# Shaping a nanobody against L-rhamnose mutarotase

We start with a nanobody that sits across helices and loops of a bacterial L-rhamnose mutarotase. Every structure and outcome we will see is computed, with no experiment behind it.

Our target: MKRYCQTLELYNDSELIRAYVAEHQHVWPEIKAGIREVGILDMQIYIHEHTLFMIVDTVDEFDWIKDNERLAKLPRQAEWEAYMSRFQRSLPGQASHEKWKMMERIFKL

Our starting nanobody: QLQLVESGGGLVQAGGSMRLSCAASRNFKKFLYGWHRQAPGKQRELVAKIARGDAVYADSVKGRFTISRDNTKNTVYLQMNSLKVEDTAVYYCAAWPLYSPSDYWGQGTQVTVSS

Structure prediction before any mutation:
Amino acid sequence: MKRYCQTLELYNDSELIRAYVAEHQHVWPEIKAGIREVGILDMQIYIHEHTLFMIVDTVDEFDWIKDNERLAKLPRQAEWEAYMSRFQRSLPGQASHEKWKMMERIFKL
Amino acid sequence: QLQLVESGGGLVQAGGSMRLSCAASRNFKKFLYGWHRQAPGKQRELVAKIARGDAVYADSVKGRFTISRDNTKNTVYLQMNSLKVEDTAVYYCAAWPLYSPSDYWGQGTQVTVSS
């Protein structure tokens, strides 16, 4: 199992944050199916103020670049990414794996 | 039923400035706004987007363009400075509701930058 920890900023606007959180209570079935298909075993997104933290657990053979590129081509993924971009302080045209910034682990017990 | 009407386009010399306006018909505060542009033979591209004064820009316009909104006039602006011939395009105002993947578009305003 591999683990990836990442961060992303939302716009600092309470109504935008609320809408983003609400949409993640009912993620489209096609999005969840695609995530599982590429070897993601679990995905959790946390929020503090307007900062997101995402934990992704994958199969051992997962390749972050290649498998996320494959994911981006699966049904409705591009549509979902476009919809999410209105909430995110990302550059125009970035793919999901380009928007989320990889975090370095600085301590492990 | 949101309607968006752009204005302020036209002809300008390179190095010049221009301000575009986008008037929204209703519910101005319930939408996110942005400007896109489409040059002849090119795909439509996002130029800038804004939420309550926090804005993100395409790299090609960063430092030259400024998006802003005026809630009292129900209007979104795009201030374009240091214009280049490459900025020649039809500019479209876009609006996005918070709880739906739908979007709304104006009919566009032509901006032509001459050398």

Numbering is sequential along each chain and follows no antibody scheme. The binder's CDR2 lies against the target's loops, around Y11, D13 and R89. Its CDR3 covers the helices, touching target E15, L16, A19, Y83 and R86. We compare each step with the current lead, the best design so far.

## S100V/P101W

In CDR3, the backbone of S100 hydrogen-bonds to target Y83 and R86, while P101 rests on target W28 and Y83. Compared with the starting design, the binder carrying S100V/P101W shows a predicted loss of affinity. No reliable bound structure emerges. Tryptophan may be too bulky here, but we cannot separate the two mutations.

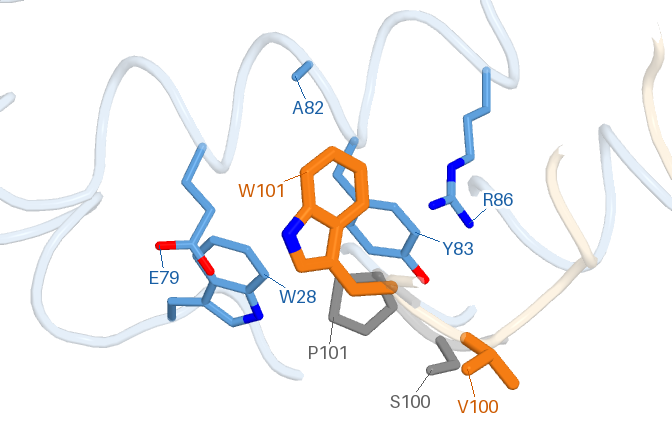
S100V/P101W near target W28, Y83 and R86, with old side chains gray, new ones orange and target residues blue. The close-ups each come from a single predicted structure, whose polar contacts are dashed; the text goes by what most predictions agree on, which may be fewer bonds.

## R52G/L98Y

R52 in CDR2 forms salt bridges with target D13 and E15, and L98 in CDR3 touches target E15 and L16. For R52G/L98Y, the model expects binding to rise sharply, and this becomes the current lead.

G52 only grazes D13, but Y98 hydrogen-bonds to it while keeping the leucine's contacts. Nearby, binder D54 gains a hydrogen bond to the target's N12 backbone, and the binder's A55 backbone gains one to target R89. Perhaps removing arginine lets CDR2 settle while tyrosine takes over at D13.

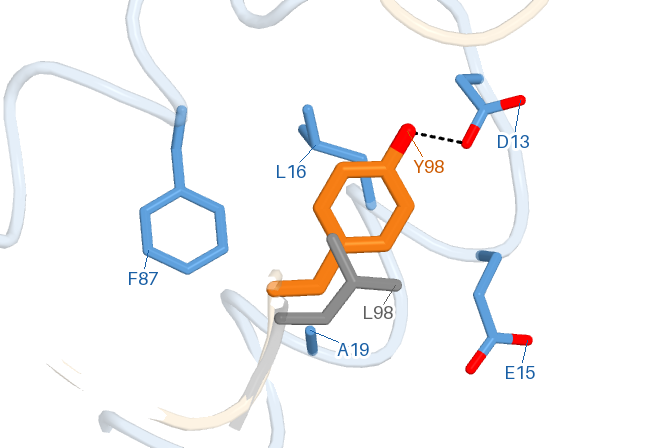
L98Y beside target D13, E15 and L16.

## Y98L

Now Y98, with its hydrogen bond to target D13, returns to leucine. The Y98L variant is predicted to bind worse. Leucine still touches target E15 and L16, and its backbone bonds to Y83, but the D13 bond is gone. This suggests that tyrosine contributes in its own right, so we keep it.

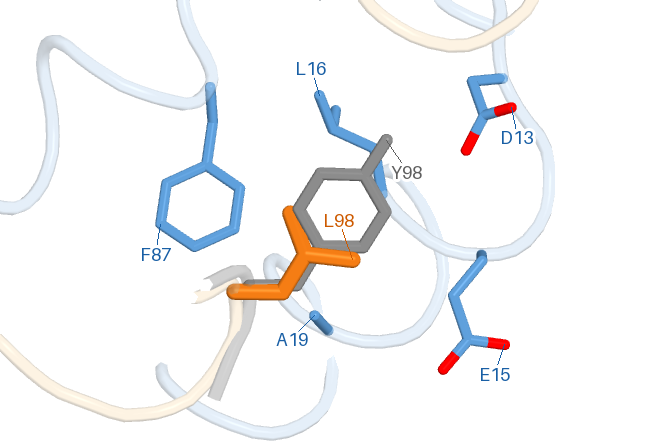
Y98L beside target D13, E15 and L16.

## Y98H

Histidine replaces the same tyrosine, which spans target D13, E15 and L16. In the Y98H variant, predicted recognition of the target is far poorer. The model cannot place the binder with confidence. A polar ring alone seems insufficient, possibly because histidine lacks tyrosine's reach and packs less well than leucine.

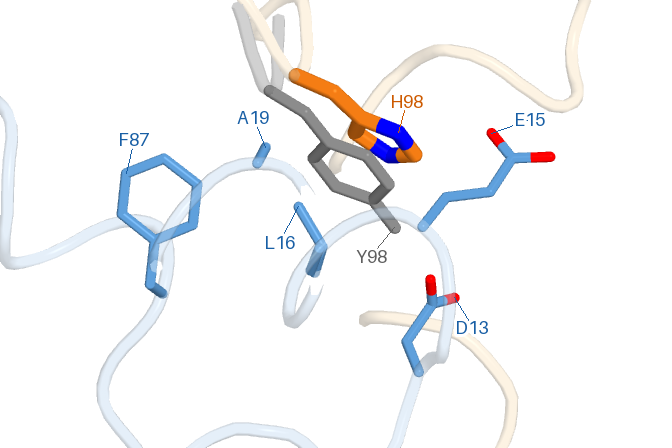
Y98H near target D13, L16 and F87.

## A51R/S102W

Binder A51 lies against target Y11, and the backbone of S102 in CDR3 hydrogen-bonds to target R86. Against the current lead, the binder carrying A51R/S102W shows a large loss of computed affinity. There is no dependable complex to inspect. Both side chains grow considerably, so either could crowd the interface.

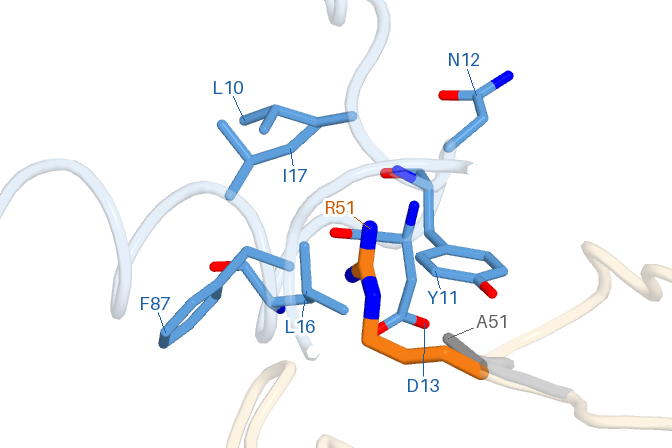
A51R, laid onto the earlier design's pose, near target Y11, N12 and L16.

## Y98V/S102K

This step changes two CDR3 residues: Y98, bonded to target D13, and S102, whose backbone holds target R86. For Y98V/S102K, the model expects binding to fall steeply. The binder's placement becomes uncertain. Valine cannot supply tyrosine's hydroxyl, and lysine might be repelled by R86.

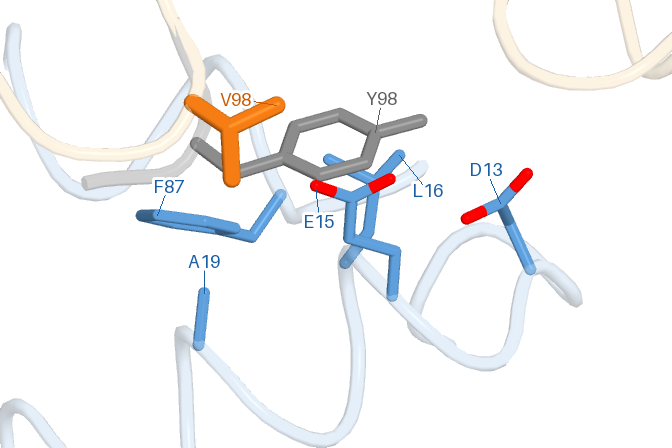
Y98V among target D13, E15 and L16.

## V56L/S100I

V56 in CDR2 sits against target Y11 and R89, while the binder's S100 backbone bonds to target R86. The V56L/S100I variant is predicted to bind better, and we carry it forward as the current lead.

L56 keeps those contacts and also reaches target S90, and I100 preserves the backbone bond. Binder L32 and P101 regain their starting contacts with target R86 and W28, respectively. The longer leucine may fit the loop more fully, though either mutation could be responsible.

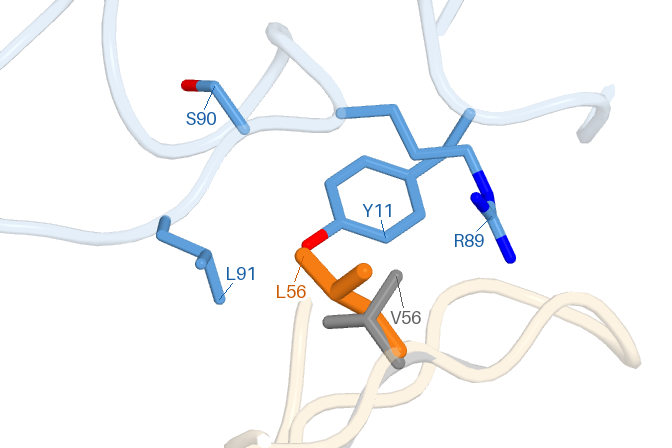
V56L beside target Y11, R89, S90 and L91.

## W96L/Y98H

Binder W96 leans on target R86, and Y98 by now engages target D13, E15, L16, A19 and Y83. In the W96L/Y98H variant, modelled recognition is much poorer. No convincing binding mode appears. Y98H was already damaging alone, so we learn little about W96.

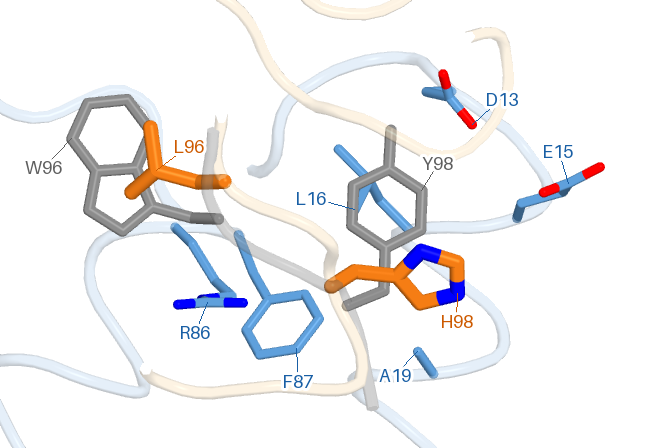
W96L/Y98H near target D13, L16 and R86.

## Y98L/S102G

We return to binder Y98 and S102, the partners of target D13 and R86. Relative to the current lead, the binder carrying Y98L/S102G shows a large predicted loss of affinity.

G102 keeps the backbone bond, but L98 touches only target E15 and L16. Binder K30 also loses target E15, and L32 loses R86. Glycine may loosen CDR3, adding to the cost of removing tyrosine.

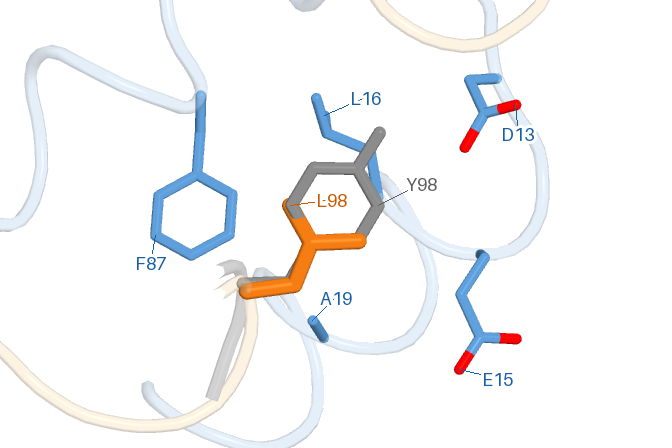
Y98L near target D13, E15, L16 and A19.

## G53D

G53 in CDR2 makes no lasting contact with the target. For G53D, the model expects binding to hold. Aspartate finds no steady partner either, which probably explains the tolerance. The current lead keeps its glycine.

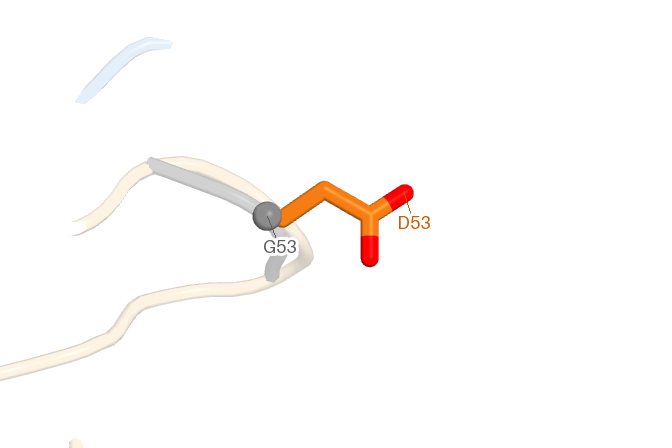
G53D, with no target residue close enough to draw.

## G52Y/P101N

Binder G52 just brushes target D13, and P101 sits against target W28 and Y83. The G52Y/P101N variant is expected to bind far worse. We get no trustworthy arrangement of the two proteins. Tyrosine may crowd CDR2, or asparagine may sacrifice proline's rigidity and nonpolar fit against the aromatic rings.

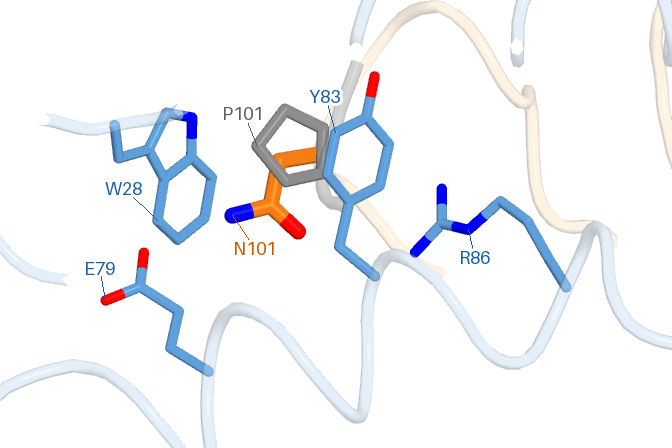
P101N, laid onto the earlier design's pose, near target W28 and Y83.

## Y33M

Y33 in CDR1 has no persistent contact with the target. In the Y33M variant, predicted recognition is better, making this the current lead. Methionine makes no steady contact either, so the contacts do not explain the gain. An effect on the nanobody's own packing is possible.

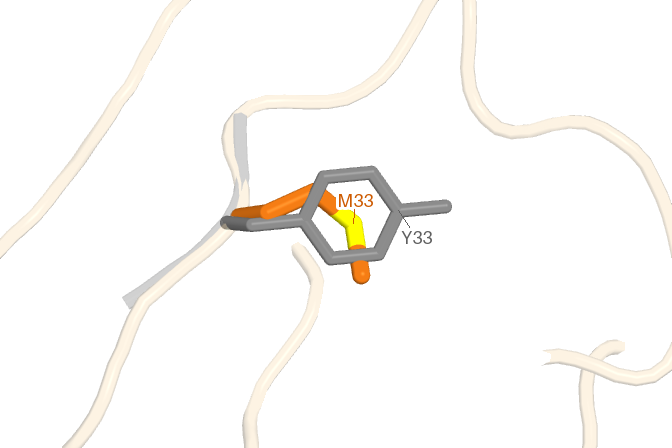
Y33M, with no target residue near enough to show.

## D54R

D54 in CDR2 touches target Y11, hydrogen-bonds to the N12 backbone and forms a salt bridge with R89. Compared with the current lead, the binder carrying D54R shows a severe loss of modelled affinity. The complex is no longer confidently predicted. The likely reason is that a longer, positive side chain now faces the positive R89.

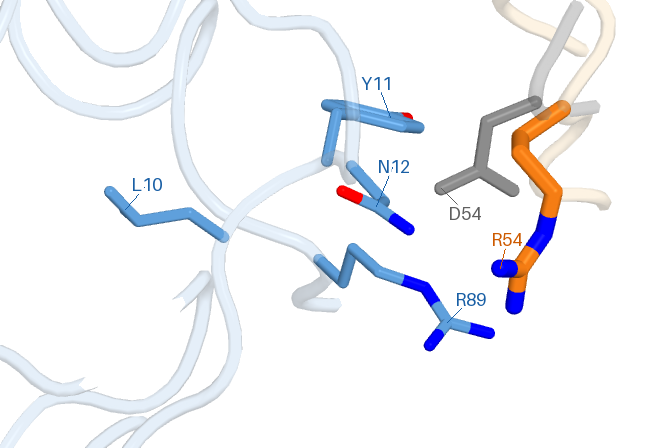
D54R beside target Y11, N12 and R89.

## K30Y/G52N

K30 in CDR1 rests against target E15, while binder G52 skims target D13. For K30Y/G52N, the model expects binding to fall sharply. It finds no secure position for the binder. Losing a positive charge beside this acidic stretch could hurt, as could adding a side chain at position 52.

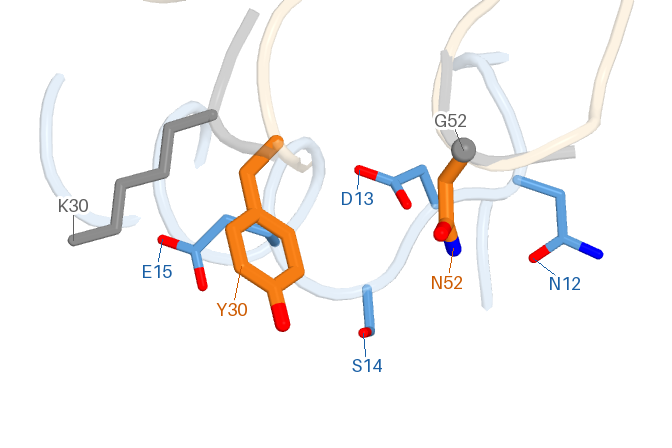
K30Y/G52N, laid onto the earlier design's pose, near target D13 and E15.

## L32Y/P97Q

L32 in CDR1 contacts target Y11 and R86, and the backbone of P97 in CDR3 bonds to R86. The L32Y/P97Q variant is predicted to bind much worse.

Y32 touches target Y11 and L16, Q97 keeps the backbone bond, and binder D103 gains a salt bridge with R86. However, binder K30 loses target E15, and L56 loses target Y11 and S90. The binder seems to shift, at a cost the new salt bridge does not repay.

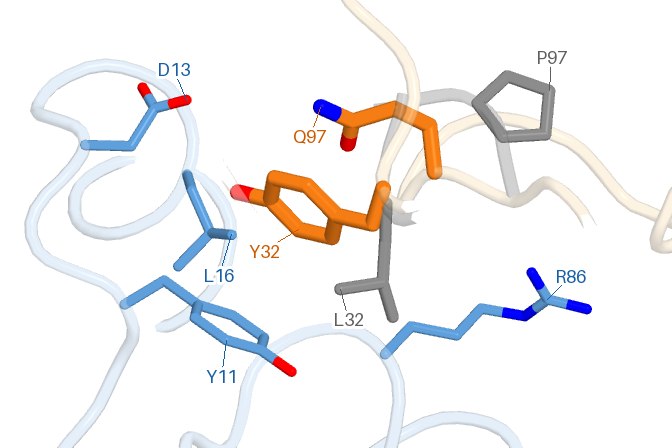
L32Y/P97Q, with the old binder laid onto the new pose, near target Y11, L16 and R86.

## K49L

K49 in CDR2 now makes only glancing contact with target Y11. In the K49L variant, computed recognition is intact. Leucine touches Y11 just as lightly, suggesting that the charge matters little here. The current lead keeps its lysine.

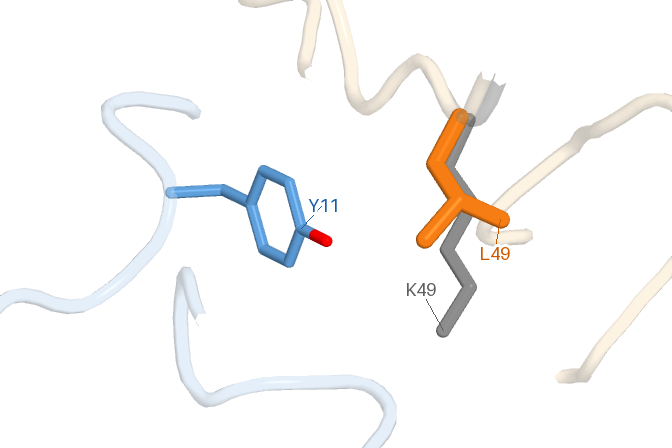
K49L beside target Y11.

## Y33M/R52G/V56L/L98Y/S100I

The best design in the series carries these five mutations. Its interface is confidently modelled, and it is predicted to bind far better than the start.

Its sequence: QLQLVESGGGLVQAGGSMRLSCAASRNFKKFLMGWHRQAPGKQRELVAKIAGGDALYADSVKGRFTISRDNTKNTVYLQMNSLKVEDTAVYYCAAWPYYIPSDYWGQGTQVTVSS

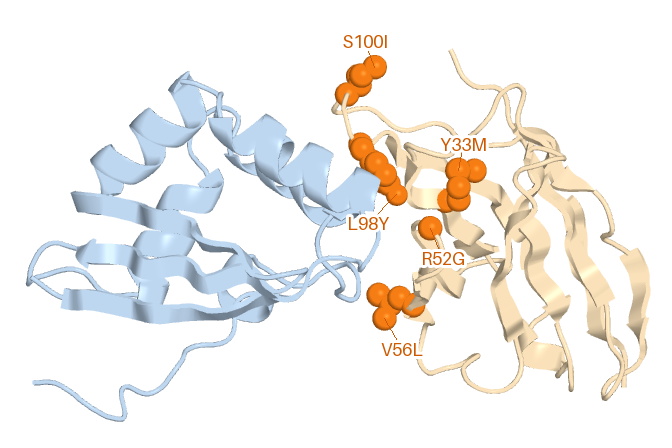
The whole final complex, with the target pale blue, the binder pale orange and the side chains of Y33M/R52G/V56L/L98Y/S100I as orange spheres.

So what does this target want? The predictions most clearly favor tyrosine at binder position 98, bonding to target D13 while lying against the helices, and aspartate at 54, facing target R89. They also prefer methionine to tyrosine at 33, for reasons the contacts leave open.

The rest we infer from paired mutations. In CDR2, the favored designs have small residues at 51 and 52, and leucine at 56, which arrives together with isoleucine at 100. In CDR3, they hold target R86 through the backbone at 97, 100 and 102, with P101 against target W28 and Y83. In CDR1, they keep K30 and L32.

Binder positions 49 and 53 tolerate the changes we tried. The predictions argue against reversing the charge at 54 or shortening the side chain at 98, and, more tentatively, against adding bulk at 32, 51, 52, 101 or 102.